# Side-chain swaps in a minibinder against a Streptomycetaceae chorismate mutase

The site on this Streptomycetaceae chorismate mutase posed a problem of mixed chemistry. Its helices exposed leucines and alanines among acidic side chains, while the adjoining loops presented proline, hydroxyl groups and arginine. A binder had to cover the nonpolar surface without stranding the polar groups away from water or a partner.

Target sequence: MPESVPHGDQPRPPRATEGIADDTAEQLSALDEQLIAQLVHRIRLARGHQLSRRAAGLPTTSLAQENAMLLRYAARLGDQGAGIALAILELSRPPASPAPAPERP

Starting minibinder, 92 residues: SEERSEETARLVRALKRFIRKAMKTASPRDKELAESMISFIEEYPEELARDYKDDFREFQKNPPVTPILMRAFLRRIFRFFRDLAERIEAAQ

Structure prediction before any mutation:
């Protein structure tokens, strides 16, 4: 949808609500920290799971599980949700060489 | 047995069909990579079936249906086959 921004009209007076905007920014920052913590946790779990399967000689990935994740993300977040899921899956690849990544067997 | 051979053949055909469908909207580079994956599937059908028959059957219950989701899936399948190839190589 094109952004219909009237020009020449009186500007919105958002400055009088600057304190409210700052409070919202703090809330968004707190949410970002929660999201990042959960992503880090998921990445660690996924890497550990894949490393365990690799050690057992099993397939490290599942087409069905990855597809289901892509579909869930797209259903809730729209098509760009699939992009978010892809990025998470890419971040979740186990390292190829050094295993000093944060792991606790 | 003959039943397992026919199941493997069905799996191979179904996976190739899906990859070719996803290729229709893929970049030339991704099409080239997908063609090599199809050749790989034809070369190692028993290993594919042994490791992934049930996984692919589950995948088929709700496959990606939009071009965006099909392209996303195609990118994941490159990793899937790379992992399979590494496991086959390590077993030799």
């Amino acid at each position: 949808m094109p952004e219909s921004v009237p020009h020449g009209d009186q500007p919105r007076p958002p400055r009088a609500t600057e304190g409210i905007a700052d409070d919202t920014a703090e809330q968004l920052s707190a949410l970002d920290e929660q999201l990042i913590a959960q992503l880090v946790h998921r990445i660690r779990l996924a890497r550990g799971h894949q490393l365990s399967r690799r050690a057992a000689g099993l397939p490290t990935t599942s087409l069905a599980q990855e597809n289901a994740m892509l579909l869930r993300y797209a259903a809730r977040l729209g098509d760009q949700g699939a992009g978010i899921a892809l990025a998470i899956l890419e971040l979740s690849r186990p390292p190829a060489s050094p295993a000093p990544a944060p792991e606790r067997p | 047995s003959e039943e397992r051979s026919e199941e493997t053949a069905r799996l191979v055909r179904a996976l190739k069909r899906f990859i070719r469908k996803a290729m229709k909207t893929a970049s030339p580079r991704d099409k080239e990579l997908a063609e090599s994956m199809i050749s790989f599937i034809e070369e190692y059908p028993e290993e594919l079936a042994r490791d992934y028959k049930d996984d692919f059957r589950e995948f088929q219950k709700n496959p990606p249906v939009t071009p965006i989701l099909m392209r996303a899936f195609l990118r994941r399948i490159f990793r899937f086959f790379r992992d399979l190839a590494e496991r086959i190589e390590a077993a030799q």

All structures and binding changes described here were predicted by a computational model, and none was observed experimentally.

At the start, binder helix 3 lay against target P59, S62, L63, A64 and N67, and the following loop reached target N67 and L71. Binder helix 4 ran from target D79, past L86 and L63, to T60 and P59. Each round altered the running best, and its swaps were carried forward only if the prediction improved.

## Round 1: M70F

Binder M70, in helix 4, had no consistent contact with the target. Swapping it for phenylalanine gave a much poorer predicted binder, which could not be placed reliably on the site. The contacts did not explain this, although a rigid ring may have disturbed the binder's own packing.

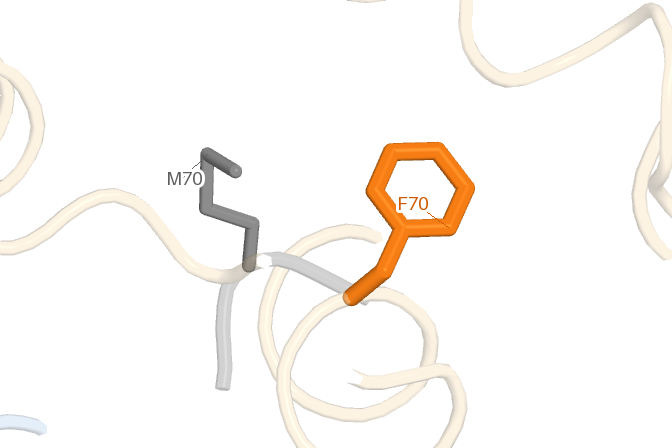
M70F, with the old side chain gray and the new one orange; target residues, blue in close-ups, were too distant to be drawn. Throughout, dashed lines are the polar contacts of just the one model drawn; a bond that most other predictions lack is treated as absent in the text.

## Round 2: D83E

Binder D83, in helix 4, hydrogen-bonded to target T60. Lengthening it to glutamate was computed to be unfavorable, and the binding geometry became uncertain. Since the charge was unchanged, the shorter side chain probably fitted this target loop better.

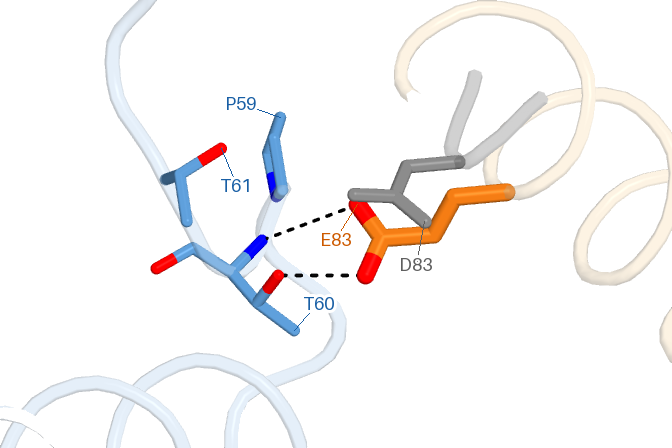
D83E beside target P59, T60 and T61.

## Round 3: L69Q

Binder L69, early in helix 4, only grazed target L70, L71, A74 and A82. The glutamine variant was a better predicted binder and became the running best.

Q69 rested against target L71 and hydrogen-bonded to target D79. Binder T66 also gained packing and a hydrogen bond with D79, and binder R75 reached target L86. Glutamine plausibly suited this boundary between nonpolar and charged surface because its methylenes could lie against a leucine while its amide addressed the carboxylate.

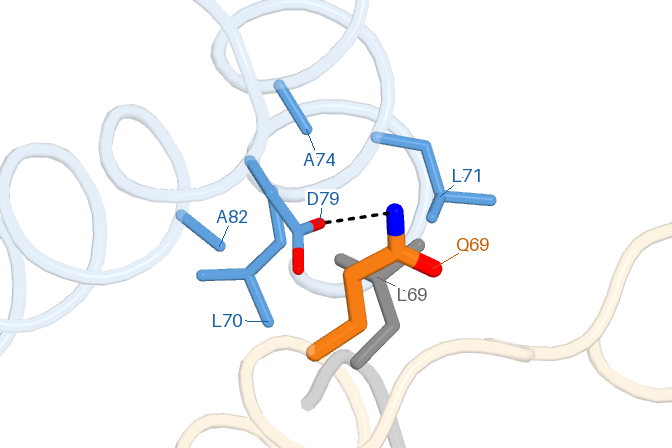
L69Q among target L70, L71, A74, D79 and A82.

## Round 4: P63I, P64S and T66Y

In the binder loop before helix 4, P63 and P64 lightly brushed target N67 and L71, while T66 hydrogen-bonded to target D79. With isoleucine, serine and tyrosine in their places, the design was expected to be a much weaker binder. No dependable complex emerged. Losing the prolines may have loosened the loop, and tyrosine may have been too long to replace the threonine bond, but these effects were not separated.

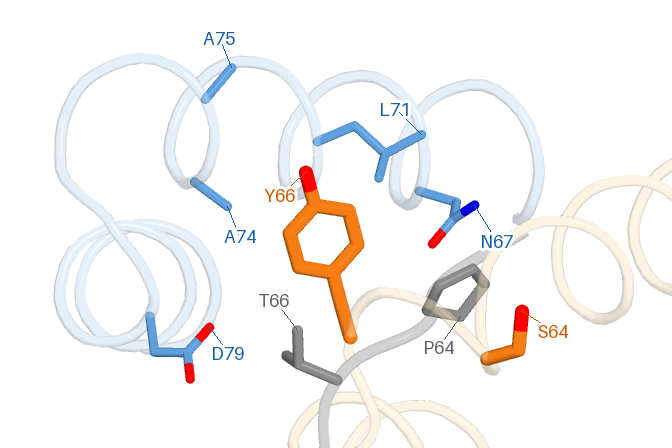
T66Y and P64S with target N67, L71, A74, A75 and D79.

## Round 5: R87F

Binder R87, late in helix 4, lay along target L58 and P59. The swap to phenylalanine was computed to be strongly unfavorable and left the binder's position unresolved. Although those partners were nonpolar, a ring apparently could not substitute for arginine's flexible reach or its positive charge.

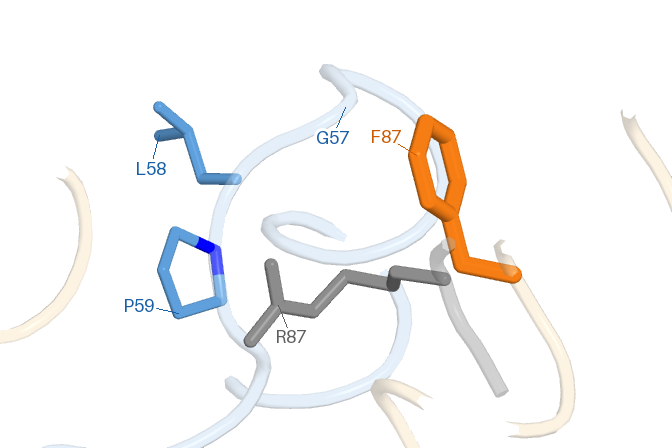
R87F beside target G57, L58 and P59.

## Round 6: I77M

Binder I77, in helix 4, made marginal contact with target L63. The methionine variant was a poorer predicted binder. M77 remained at the fringe of L63, and binder D83 lost its packing against target T60, suggesting that the branched isoleucine helped to position the helix.

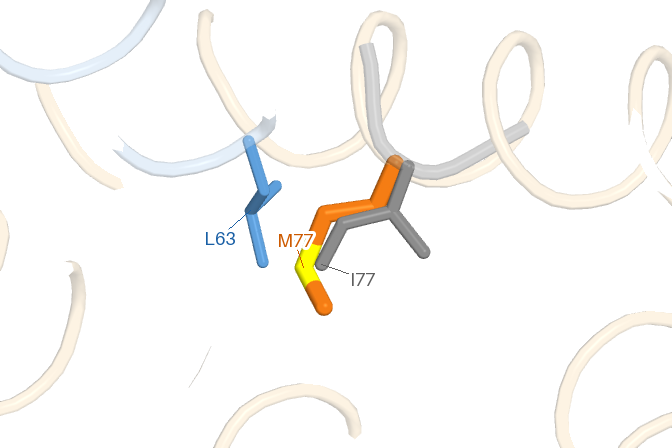
I77M near target L63.

## Round 7: I68E

Binder I68, near the beginning of helix 4, rested on target D79. With glutamate there, the design was expected to be a weaker binder. E68 scarcely reached D79, and binder D83 no longer sat against target T60. The likely cost was exchanging a packing side chain for a negative charge beside another carboxylate.

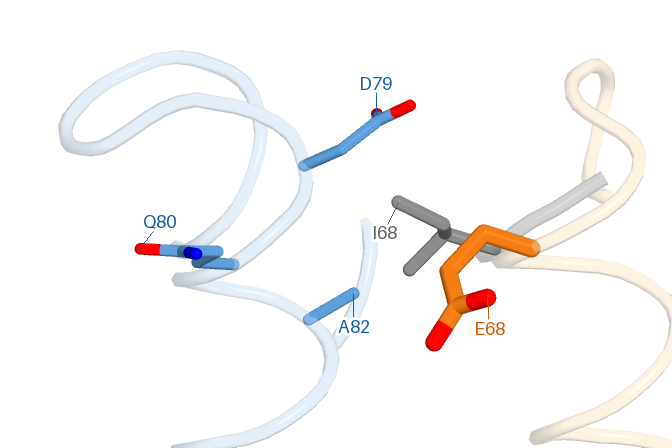
I68E with target D79, Q80 and A82.

## Round 8: E58Q, T66V and R87Y

Binder E58, in helix 3, contacted target A64, while binder T66 hydrogen-bonded to target D79 and binder R87 covered target L58 and P59. Swapping them for glutamine, valine and tyrosine gave a far poorer predicted binder with no well-defined placement. Valine lacked the hydroxyl needed for the D79 bond, and tyrosine echoed the aromatic swap of round 5. Either could have contributed, as could E58Q.

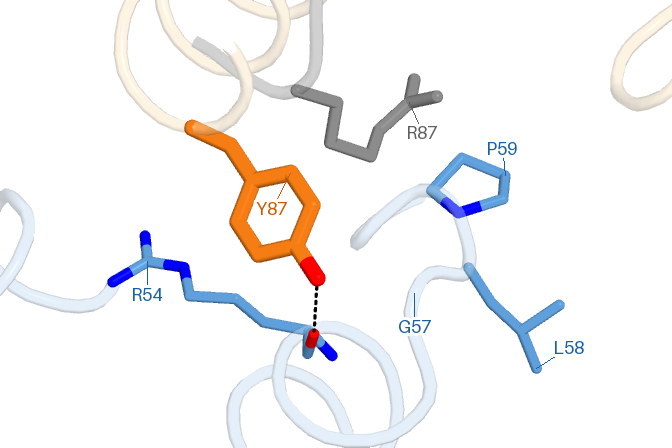
R87Y with target R54, G57, L58 and P59.

## Round 9: F59Y and R87F

Binder F59, in helix 3, lay against target A64 and N67. It became tyrosine, while binder R87, next to target L58 and P59, again became phenylalanine. The pair was computed to be highly unfavorable, and no trustworthy contacts could be assigned. R87F alone had already incurred a large penalty, so the round revealed little about the added hydroxyl.

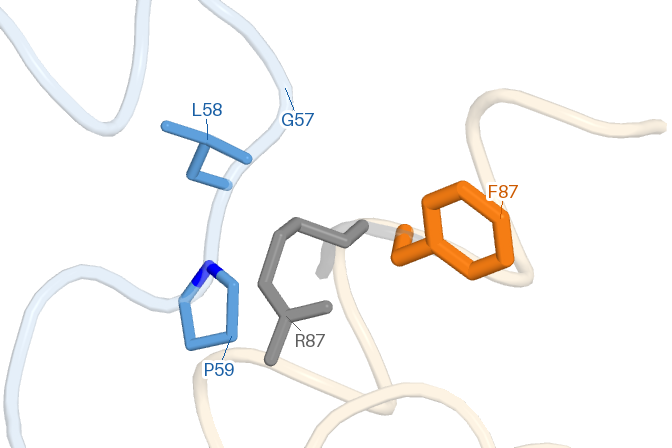
R87F, with the variant laid onto the earlier design's pose, beside target G57, L58 and P59.

## Round 10: Q69T, A72Y and F73P

These swaps all fell in helix 4. Binder Q69 engaged target L71 and D79, binder A72 touched target L86, and binder F73 spanned target L63, N67 and L70. The variant was expected to be a far weaker binder, and its orientation was uncertain. Proline probably disrupted the helix, tyrosine may have crowded the interface, and threonine may have fallen short of D79, but no single cause was isolated.

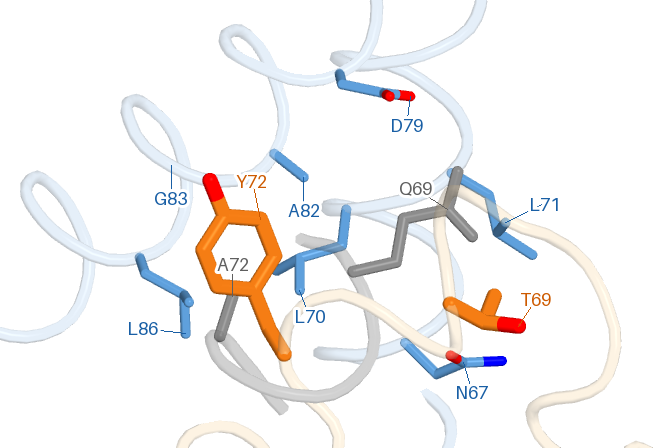
A72Y and Q69T among target N67, L70, L71, D79, A82, G83 and L86.

## Round 11: A72E

Binder A72, whose methyl group met target L86, was next changed alone. Glutamate made the design a much poorer predicted binder, without a credible bound arrangement. A larger, charged group would presumably have had to shed water to fit against this leucine surface, with little compensation.

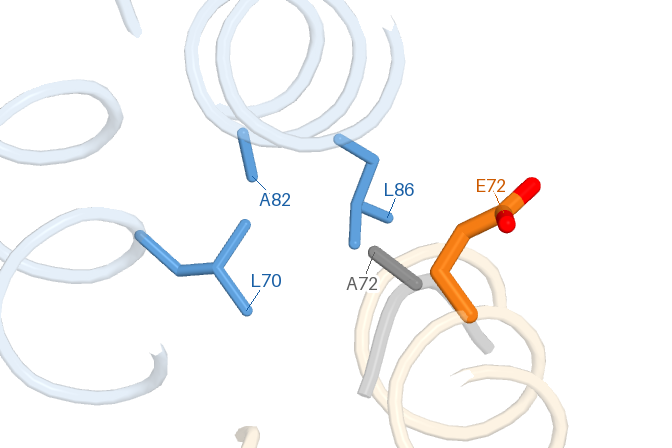
A72E with target L70, A82 and L86.

## Round 12: R79L

Binder R79, in helix 4, leaned on target R93, bringing positive charges close together. The swap to leucine was computed to be unfavorable. L79 kept the R93 contact and removed the apparent repulsion, so the contacts did not account for the result.

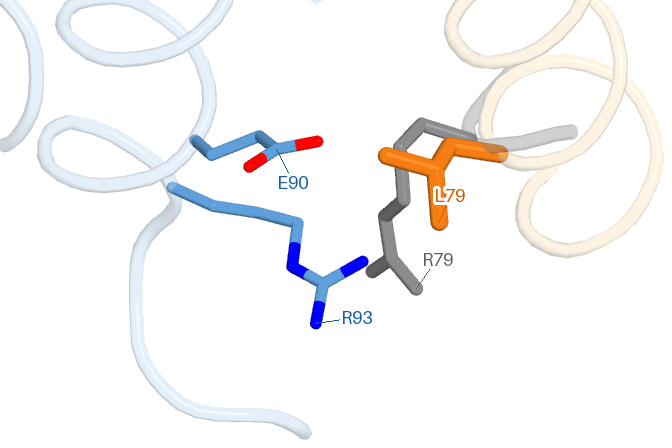
R79L beside target E90 and R93.

## Round 13: T66P and I68E

Binder T66 and I68 both touched target D79, with the threonine supplying a hydrogen bond. Replacing them with proline and glutamate produced a poorer predicted binder.

P66 met target A74 and D79, while E68 pressed its like charge against D79. Binder P63 gained a backbone hydrogen bond to target N67, and binder V65 reached target L70. However, binder N62 and Q69 left target L71, and Q69 lost its D79 bond while gaining contact with target A82. The new contacts apparently did not offset the repulsion and lost bonds around D79.

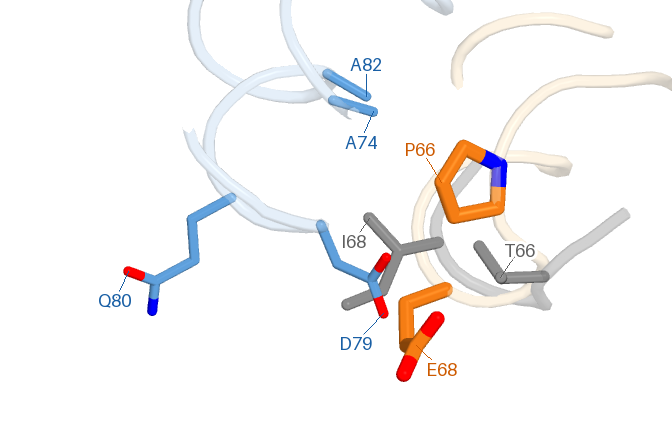
T66P and I68E with target A74, D79, Q80 and A82.

## Round 14: F59L and E86Y

Binder F59 contacted target A64 and N67, whereas binder E86, in helix 4, had no persistent partner. Swapping them for leucine and tyrosine was computed to be strongly unfavorable. The complex could not be modelled with confidence, leaving it unclear whether the smaller side chain, the lost charge or the new ring mattered most.

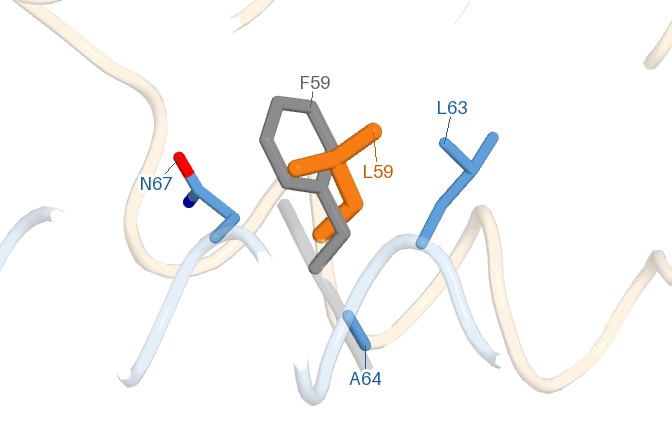
F59L beside target L63, A64 and N67.

## Round 15: R76L and F80L

In the middle of helix 4, binder R76 formed salt bridges with target E66 and E90 and touched target L86 and L89. Binder F80 covered target T61, S62, L63 and E66. With leucine at both positions, the design was a much better predicted binder, and these swaps joined L69Q in the running best.

L76 settled against target L63, E66, N67 and L70, while L80 only skimmed target T61 and L63. Binder I77 now packed against target L63, and binder R79 gained a salt bridge to target E66 and a hydrogen bond to the backbone of target L89. Binder N62 lost contact with target L71, as did binder F73 with target N67 and L70. The smaller side chains may have let the helix seat more snugly on the target's leucines while R79 took over the charge pairing. The gain belonged to the pair, since neither swap was tested alone.

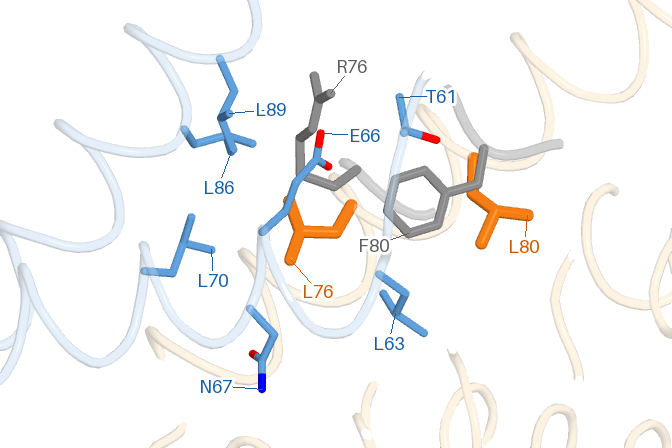
R76L and F80L among target T61, L63, E66, N67, L70, L86 and L89.

## Round 16: F59A, P63I and R79A

Binder F59 now touched target L63, A64 and N67, and binder P63 grazed target N67 and L71. Binder R79 paired with target E66 and E90 and bonded to the backbone of target L89, but remained near target R93. The triple variant was expected to be a stronger binder and became the running best.

A59 retained target L63 and A64, I63 had no stable contact, and A79 lay against target R93. Binder A72 gained target L70 and L86, and binder F73 regained target N67. Binder R82 lost both its salt bridge to target E90 and its proximity to R93. Reduced bulk and less positive charge near R93 may have outweighed the lost salt bridges, although no individual swap could be credited.

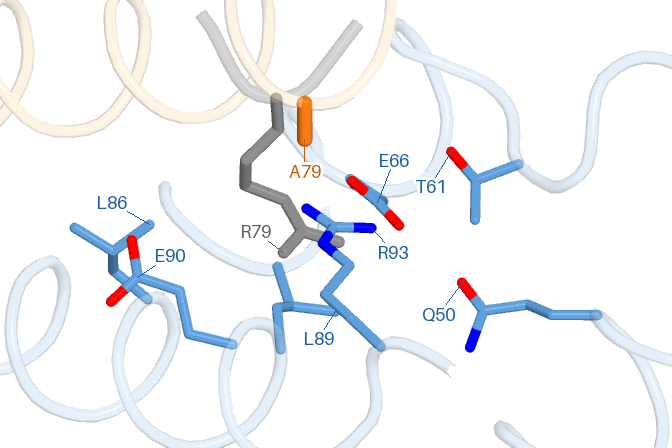
R79A with target Q50, T61, E66, L86, L89, E90 and R93.

## Round 17: P45A and D83E

Binder P45, in helix 3, had no regular target contact, while binder D83 hydrogen-bonded to both the backbone and side chain of target T60. Swapping them for alanine and glutamate gave a poorer predicted binder.

A45 gained no partner, and E83 preserved the T60 bonds. However, binder D51 left target P59, binder L76 left target N67, and a salt bridge between binder E86 and target R54 disappeared. Consistent with round 2, the longer acid may have held T60 at the expense of the surrounding fit, though P45A could also have contributed.

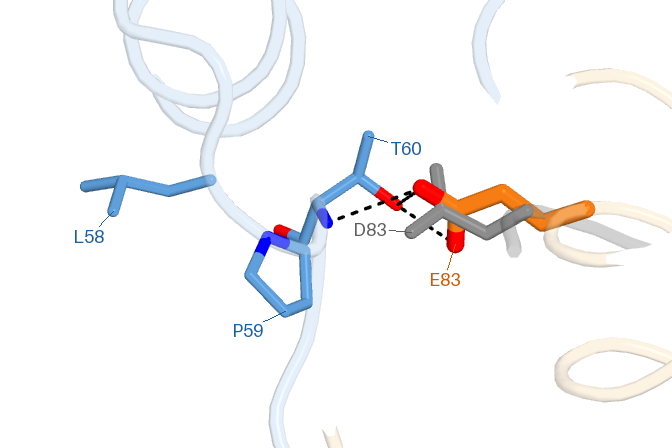
D83E beside target L58, P59 and T60.

## Round 18: R87E

Binder R87 still lay across target L58 and P59. Reversing its charge with glutamate was computed to be highly unfavorable. E87 made no lasting contact, and binder D51, D83 and E86 lost, respectively, packing with target P59, packing with target T60 and the salt bridge to target R54. Together with the aromatic swaps, this suggested that arginine's length and charge helped to organize this end of the interface.

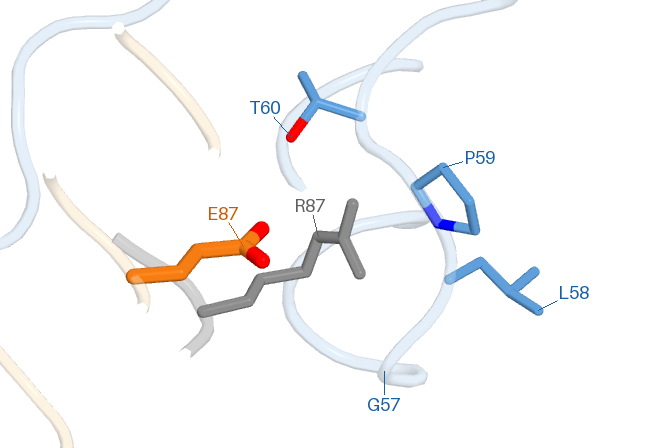
R87E with target G57, L58, P59 and T60.

## Round 19: E6P, R82E and A85R

Binder E6, in helix 1, and binder R82 and A85, in helix 4, had no sustained target contacts. The combined swaps to proline, glutamate and arginine were computed to be roughly neutral and were not carried forward. The new residues also stayed clear of the target, which probably explained the lack of effect.

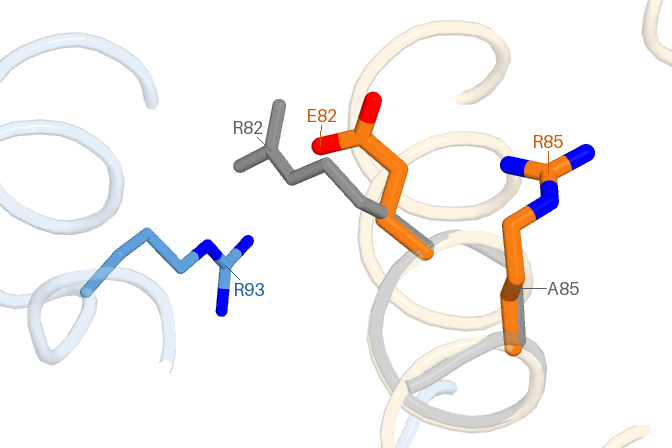
R82E and A85R near target R93.

## The final design: F59A, P63I, L69Q, R76L, R79A and F80L

The design from round 16 was the best overall. It was a far better predicted binder than the start, and its interface was modelled with confidence.

Final sequence: SEERSEETARLVRALKRFIRKAMKTASPRDKELAESMISFIEEYPEELARDYKDDFREAQKNIPVTPIQMRAFLRLIFALFRDLAERIEAAQ

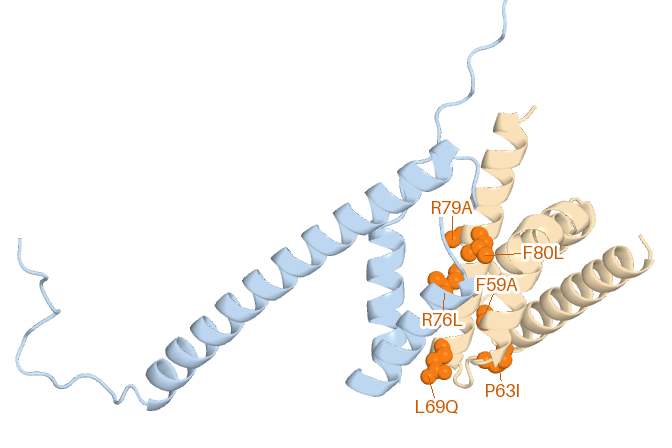
The final complex, with the target pale blue, the binder pale orange and the side chains that differ from the start as orange spheres.

## What the predictions favored at this site

At the center, the predictions favored nonpolar side chains of limited bulk over target L63, A64, L70 and L86. Binder A59, A72, L76, I77 and L80 supplied these around the retained ring of F73, with binder A79 against target R93. Several arrived in combination, so the evidence supported this surface as a whole. Salt bridges to target E66 were dispensable in that setting.

At the edges, the predictions favored polar groups of suitable length. Binder T66 and Q69 offered neutral hydrogen-bonding partners to target D79, and L69Q was the only improvement traced to a single swap. At the opposite end, the short acid of binder D83 held target T60, and the long, positive R87 covered target L58 and P59. Binder D55, never varied, bonded to target S62 and the adjacent backbone, while binder E86 and R75 paired with target R54 and E90.

The predictions argued against glutamate at binder position 68, beside target D79, or at position 72, against the leucines. They also disfavored a longer acid at binder position 83, an aromatic or acidic residue at 87, and the single swaps M70F, I77M and R79L, so a nonpolar replacement was not in itself a route to stronger predicted binding.